Side-chain replacements in a nanobody against a Salibacter protein

The target is the viral A-type inclusion protein from Salibacter, or possibly one domain of it.

Target sequence: MKKIITGVAILALAACGNSSSKKNDENQGERKKLMEDVMALHDKYMPQMDSLKNLNNRLGTQLDSVVKDSAMTIEFENARTQLENASEGMMDWMRNFEKPADSVKKEEAINYLNDQKQLMENVGVEMEKSMHRADSLLNLSKKK

Starting nanobody, numbered sequentially along the chain: EVQLVESGGGLVQAGGSLRLSCVASGITFGSYWTAWYRQPPGNERDWVATIFSGFTSYADSVKGRFTVSRDNAKNTLYLQMNSLEPEDTATYYCWDFRHDIWGQGTLVTVSS

Predicted complex (target, then binder):
Amino acid sequence: MKKIITGVAILALAACGNSSSKKNDENQGERKKLMEDVMALHDKYMPQMDSLKNLNNRLGTQLDSVVKDSAMTIEFENARTQLENASEGMMDWMRNFEKPADSVKKEEAINYLNDQKQLMENVGVEMEKSMHRADSLLNLSKKK
Amino acid sequence: EVQLVESGGGLVQAGGSLRLSCVASGITFGSYWTAWYRQPPGNERDWVATIFSGFTSYADSVKGRFTVSRDNAKNTLYLQMNSLEPEDTATYYCWDFRHDIWGQGTLVTVSS
Repeated sequence: MKKIITGVAILALAACGNSSSKKNDENQGERKKLMEDVMALHDKYMPQMDSLKNLNNRLGTQLDSVVKDSAMTIEFENARTQLENASEGMMDWMRNFEKPADSVKKEEAINYLNDQKQLMENVGVEMEKSMHRADSLLNLSKKK
Repeated sequence: EVQLVESGGGLVQAGGSLRLSCVASGITFGSYWTAWYRQPPGNERDWVATIFSGFTSYADSVKGRFTVSRDNAKNTLYLQMNSLEPEDTATYYCWDFRHDIWGQGTLVTVSS
């Protein structure tokens, strides 16, 4: 499995000196904004982790007691795996994310945060897709 | 060895307040992701609040009533719970994301 941090050498950039320029202040504002964006994505998707778990358990209950069709059994098992993979994707991202130190060069910190923001958005898309699929299967099994 | 120990739970009347603590040993919380979760009786574990660096985040059901904070000098995570409701009854767990470890939990019972 590739690490979430894609080739950014954050520690190598710790030697930057202080600056009081207006351009430097604008870059500090951009870093702060990106950190806020990352936290907003966390706030959006972290509650969905509980939903992934709930849906996975509900699919399991239906498999044990109601679902008898072998093709539908495969669909339920695949949906459970997709929920589990989405949950692990979020956990892996959180394990590997590091807030850039203040001493890291601003351009490198901004690039890292943009990359991490994109990775988190991708994780969120997979979470939403897996939940939609699980909901659809649970609604179908109720009609049978 | 790494350990998280929650405390501060108990029985409280609706409208009351409690402050939960989670003390870490063997690791340092620092600025990394740490969180409070809760497990209501007969239910799954639900996210309550997260703290990461200077940022906090809350589940909708507790916004405005609960406050998460961290005291790095004491290596302790806190959850201040105000205006408690019977629906807040649960075992509350501290979770350290970086090490993926949980505490043993502390029981909060809110009676009407």

All structures and binding effects described here are predicted by computation, not measured in a laboratory.

The first step puts lysine in place of Phe97 and serine in place of Asp100, both in the binder's CDR3. Phe97 packs against target Met91, Met94 and Arg95, while Asp100 only grazes Met91. Swapped into the starting design, which is the initial baseline, the pair is predicted to impair binding. The variant cannot be placed reliably on the target. A charge may suit the methionine surface poorly, but the two replacements cannot be judged separately.

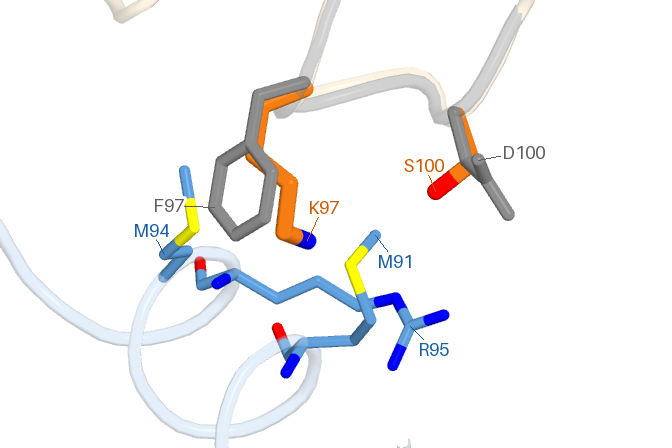
Lys97 and Ser100 laid onto the earlier pose near target Met91, Met94 and Arg95, with old side chains gray, new ones orange and target residues blue. The close-ups each come from a single predicted structure, whose polar contacts are dashed; the text follows the consensus of the predictions, so the two can differ.

The next step puts aspartate in place of binder Gly54, a CDR2 residue with no steady target contact. This variant is predicted to perform better and becomes the baseline. Asp54 forms a salt bridge with target Lys99, and binder Arg45 gains a backbone hydrogen bond to target Lys53. Pairing an acid with the nearby lysine plausibly explains the gain.

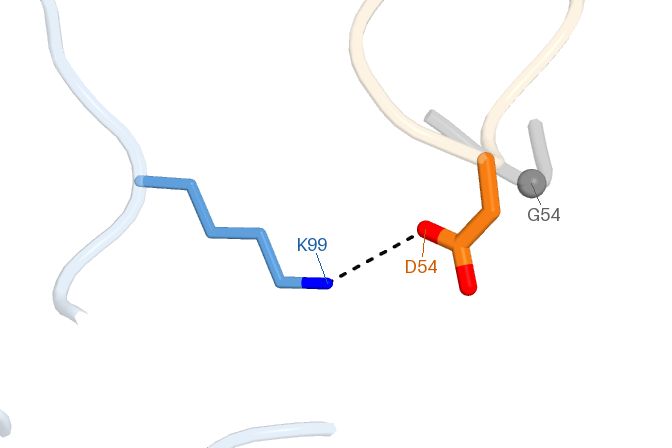
Aspartate in place of binder Gly54, with target Lys99.

Also in CDR2, isoleucine is tried in place of binder Phe55, which rests on target Met35, Met39 and Lys99. The replacement is expected to weaken the complex and is dropped. Ile55 reaches only Met39, and the Arg45 hydrogen bond and a salt bridge from binder Asp100 to target Arg95 disappear. The smaller, branched side chain probably covers this patch less well than a ring.

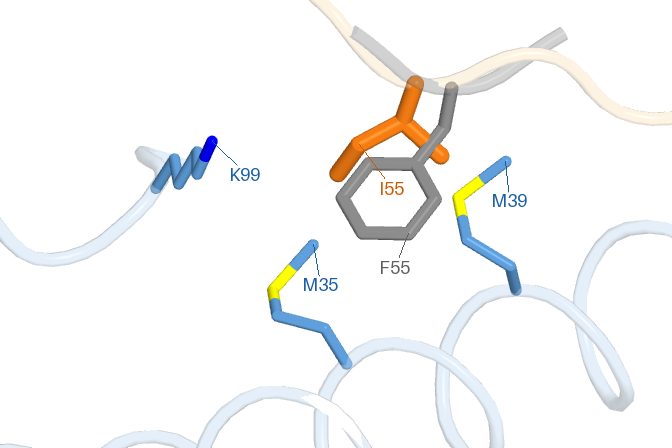
Isoleucine in place of binder Phe55, with target Met35, Met39 and Lys99.

The following step combines isoleucine in place of binder Trp33, in CDR1, with tyrosine in place of binder Phe97. Trp33 packs against target Met39, His42, Trp93, Met94 and Phe97 and hydrogen-bonds to the Met94 backbone, while the binder's Phe97 touches Met94. The predicted effect is a large decrease in binding, so the baseline stands. Tyr97 contacts both Met91 and Met94, but Ile33 loses Met39, His42 and the hydrogen bond. An underfilled site at position 33 is a likely cause, although the tyrosine may contribute.

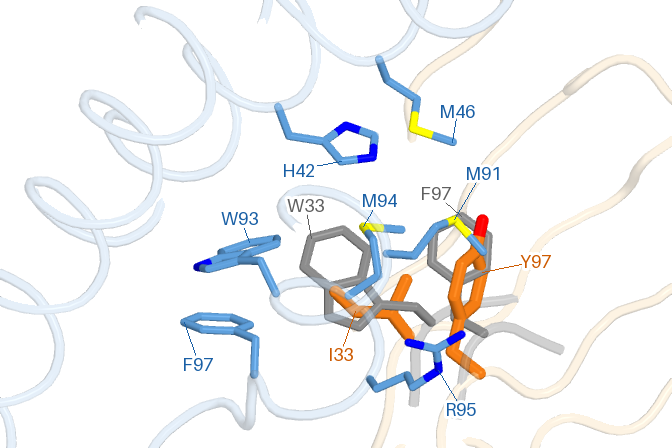
Ile33 and Tyr97 of the binder, with target residues including His42, Trp93, Met94 and Phe97.

Asparagine is then tried in place of binder Ser53, a CDR2 residue in slight contact with target Lys99. The change is predicted to impair binding severely and is discarded. No dependable pose emerges, and the serine's faint contact does not explain so large an effect.

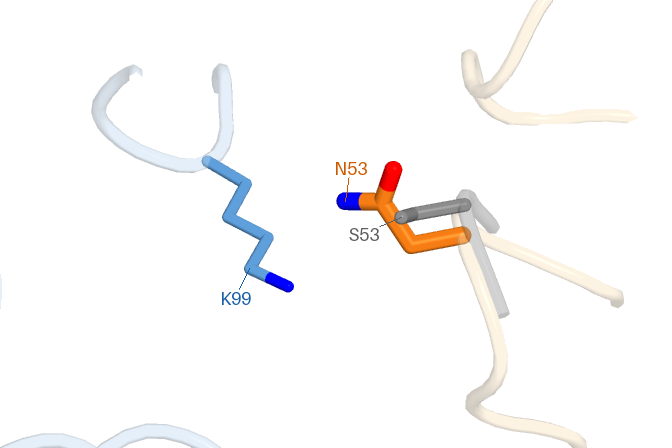
Asparagine in place of binder Ser53, with target Lys99.

Another step puts methionine in place of binder Trp33 and asparagine in place of binder Ser57. Trp33 occupies the site between target Met39 and Trp93, and Ser57, in CDR2, hydrogen-bonds to target Asp43. The variant is predicted to perform far worse than the baseline and is set aside. Its position on the target is uncertain. Losing the rigid ring, disturbing the hydrogen bond, or both could be responsible.

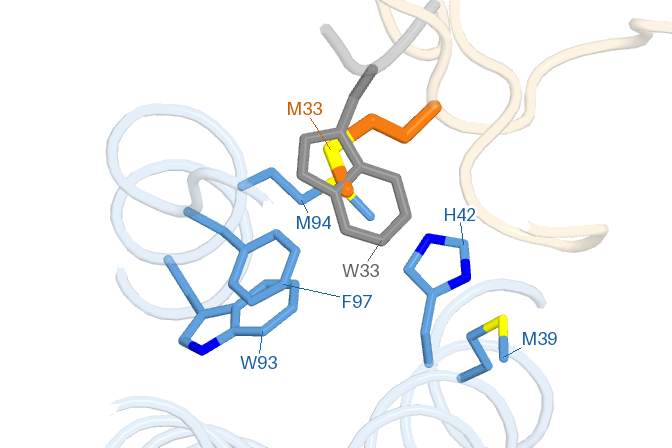
Methionine in place of binder Trp33, with target Met39, His42, Trp93, Met94 and Phe97.

In CDR1, arginine is tried in place of binder Tyr32, which brushes target Glu98. This is expected to weaken the complex, and the tyrosine stays. Despite their opposite charges, Arg32 makes no lasting contact with Glu98, and the bridge from binder Asp54 to target Lys99 is lost. The arginine thus appears to cost an interaction without supplying one.

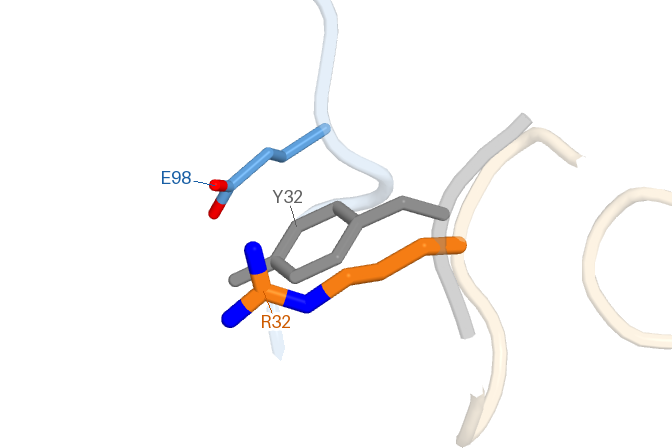
Arginine in place of binder Tyr32, with target Glu98.

The next replacement is phenylalanine in place of binder Trp33, with its five packing partners and its hydrogen bond to target Met94. Predicted binding increases, and this variant becomes the baseline. Phe33 cannot form the hydrogen bond but keeps all five partners. Binder Asp46, Phe55 and Phe97 gain contacts with target Lys53, Glu36 and Met91, respectively, while the Asp54 and Asp100 salt bridges lapse. Aromatic packing seems to matter more here than the hydrogen bond, and the smaller ring may seat more easily.

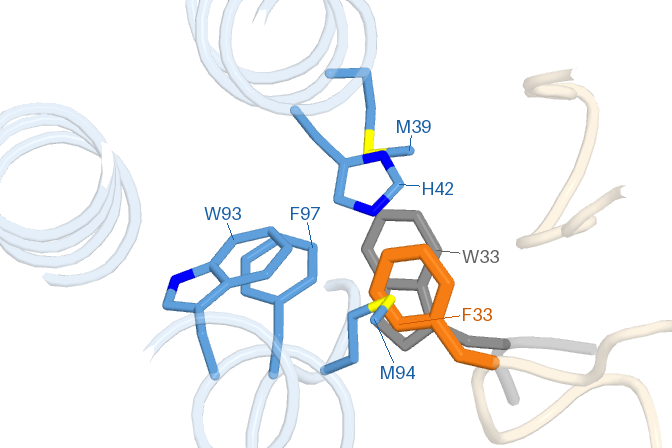
Phenylalanine in place of binder Trp33, with target Met39, His42, Trp93, Met94 and Phe97.

On this baseline, isoleucine is again tried in place of binder Phe55, which now lies against target Met35, Glu36 and Met39. The change is predicted to impair binding and is not kept. Ile55 holds both methionines but loses Glu36, and binder Phe52 loses Met39. The Asp54 salt bridge returns, yet apparently cannot make up for reduced packing and lost bonds to target Lys53.

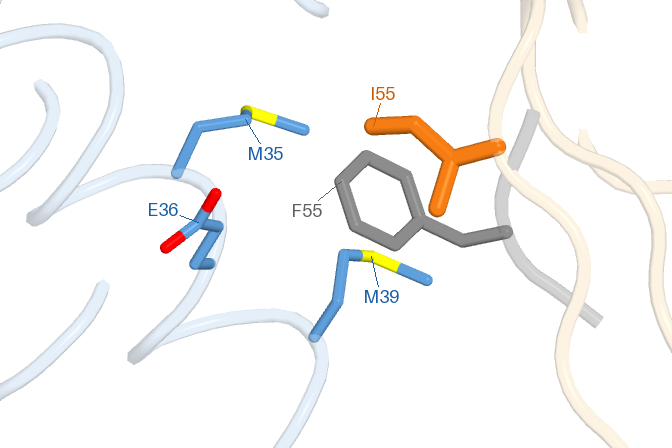
Isoleucine in place of binder Phe55, with target Met35, Glu36 and Met39.

Valine is next tried in place of binder Phe33, whose ring sits among target Met39, His42, Trp93, Met94 and Phe97. The variant is predicted to perform far worse, leaving the baseline unchanged. It finds no reliable binding position. Valine is probably too small to span the site, consistent with the results for the other non-aromatic residues tried here.

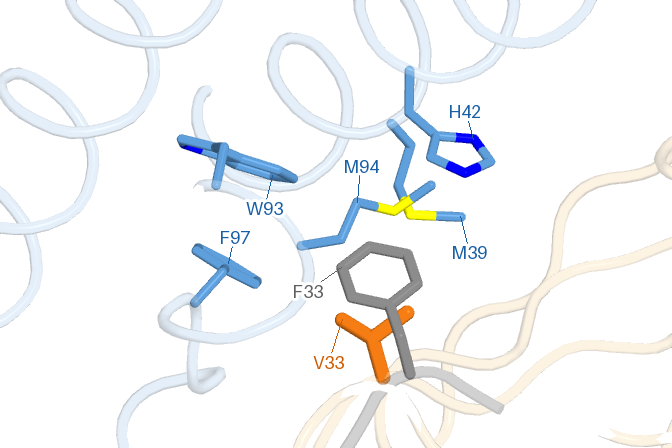
Valine in place of binder Phe33, with target Met39, His42, Trp93, Met94 and Phe97.

A further step puts tyrosine in place of binder Ser57, the hydrogen-bond partner of target Asp43. This is expected to weaken the complex greatly and is dropped. Tyr57 keeps that bond and packs against target Met39, His42 and Asp43, but the nanobody shifts and its Arg45 loses the bond to target Lys53. The bulky ring probably makes its new contacts by displacing the rest of the interface.

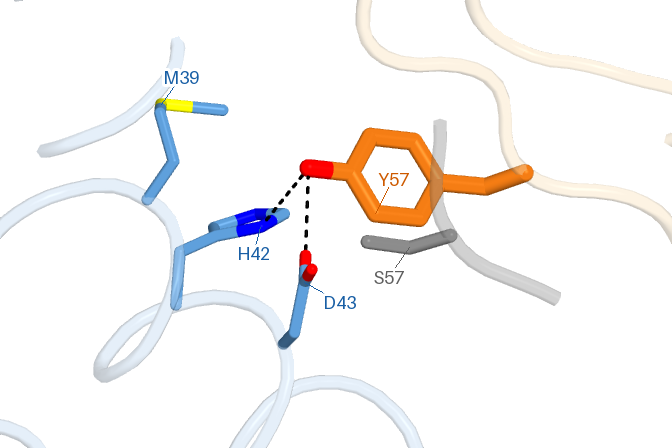
Tyrosine in place of binder Ser57, with target Met39, His42 and Asp43.

Isoleucine is then tried in place of binder Phe52, a CDR2 residue touching target Met35, Met39, Phe97, Glu98 and Lys99. The predicted effect is an increase in binding, and the variant becomes the baseline. Ile52 retains only Met39, Phe97 and Lys99. However, binder Ser31 and Ser53 now pack against Lys99, and Ser31 forms a backbone-to-backbone hydrogen bond with it. Less bulk may let this target loop settle closer to the nanobody.

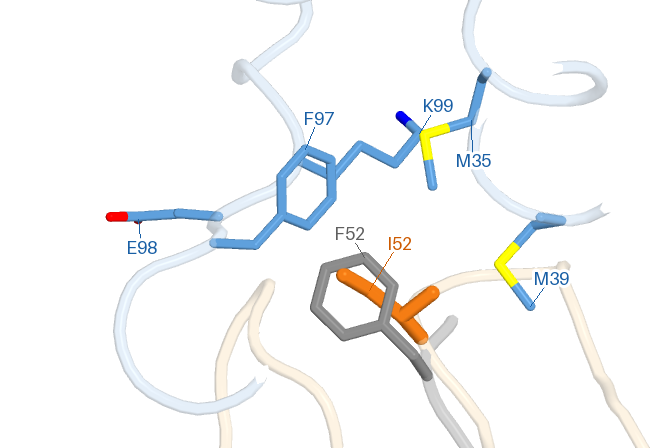
Isoleucine in place of binder Phe52, with target Met35, Met39, Phe97, Glu98 and Lys99.

The next step puts valine in place of binder Phe55, presently against target Met35, Met39 and Lys99. The change is predicted to impair binding sharply, so the phenylalanine remains. Val55 touches only Met39, and binder Ser57 loses a hydrogen bond to target His42, although the Asp54 bridge reappears. Together with the isoleucine results, this suggests that position 55 needs a broad side chain.

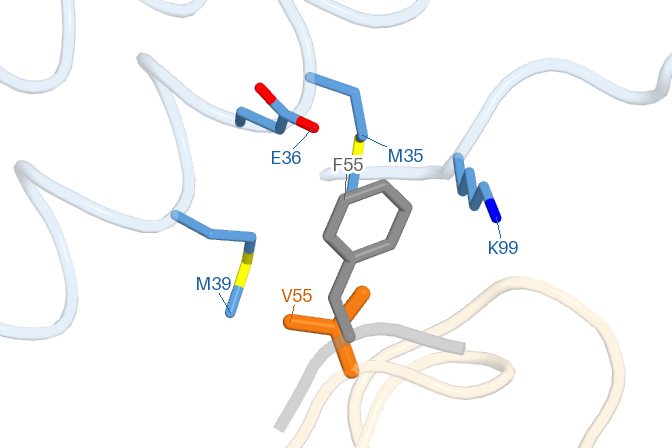
Valine in place of binder Phe55, with target Met35, Glu36, Met39 and Lys99.

Serine is tried in place of binder Thr50, a CDR2 residue that both packs against and hydrogen-bonds to target His42. The variant is predicted to perform worse than the baseline and is discarded. Ser50 only skims His42 and Met94. Threonine's methyl group probably adds packing and holds the hydroxyl toward the histidine.

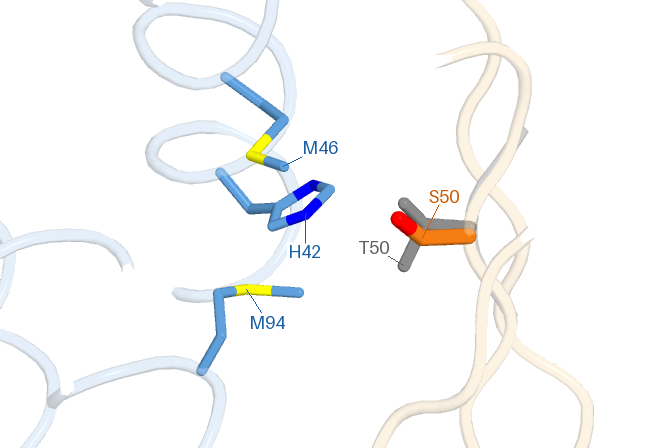
Serine in place of binder Thr50, with target His42, Met46 and Met94.

Another step pairs asparagine in place of binder Ser31, in CDR1, with lysine in place of binder Arg98, in CDR3. Ser31 packs against target Lys99 and bonds to its backbone, while Arg98 lightly touches target Arg95 and Asn96. The pair is expected to strengthen the complex and is carried forward. Asn31 keeps the serine's contacts, and Lys98 packs against target Glu98 and forms a salt bridge with it, while binder Tyr32 loses Glu98. The new charge pair is a plausible reason, but neither replacement is tested alone.

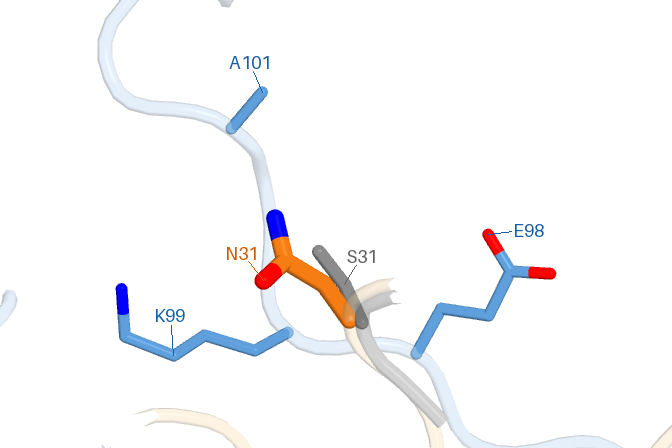
Asparagine in place of binder Ser31, with target Glu98, Lys99 and Ala101.

The best design carries Asn31, Phe33, Ile52, Asp54 and Lys98. It is predicted to bind far better than the starting nanobody, with a confidently modelled interface.

Final sequence: EVQLVESGGGLVQAGGSLRLSCVASGITFGNYFTAWYRQPPGNERDWVATIISDFTSYADSVKGRFTVSRDNAKNTLYLQMNSLEPEDTATYYCWDFKHDIWGQGTLVTVSS

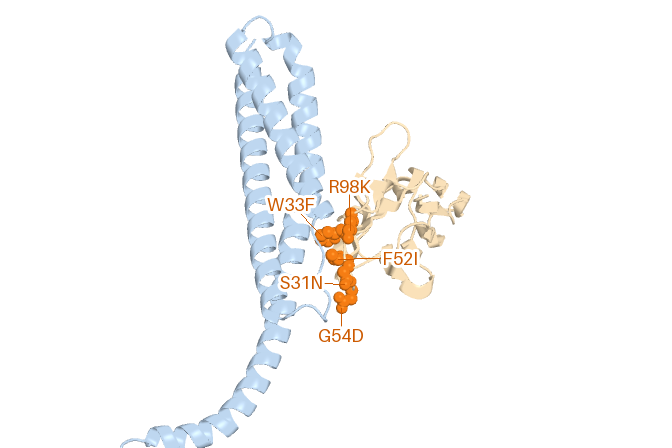
The final complex, with the target pale blue, the binder pale orange and side chains that differ from the start as orange spheres.

For this target, the predictions favor an aromatic ring at binder position 33, preferably phenylalanine, among target Met39, His42, Trp93, Met94 and Phe97. They favor phenylalanine at 55 over target Met35 and Met39, with the smaller isoleucine at 52. Binder Thr50 and Ser57 supply compact hydrogen-bond partners for target His42 and Asp43. Binder Trp47, against target Met46, and binder Phe97, against Met91 and Met94, add hydrophobic cover, though neither is varied alone.

Around this core, the predictions favor close contact between binder residues 31 and 53 and target Lys99. Lysine at 98, facing target Glu98, is supported only alongside Asn31. Aspartate at 54 is favored over glycine, although its salt bridge comes and goes and is absent from the final model. They argue against non-aromatic residues at 33, smaller branched residues at 55, a bulky ring at 57, serine at 50, asparagine at 53 and arginine at 32.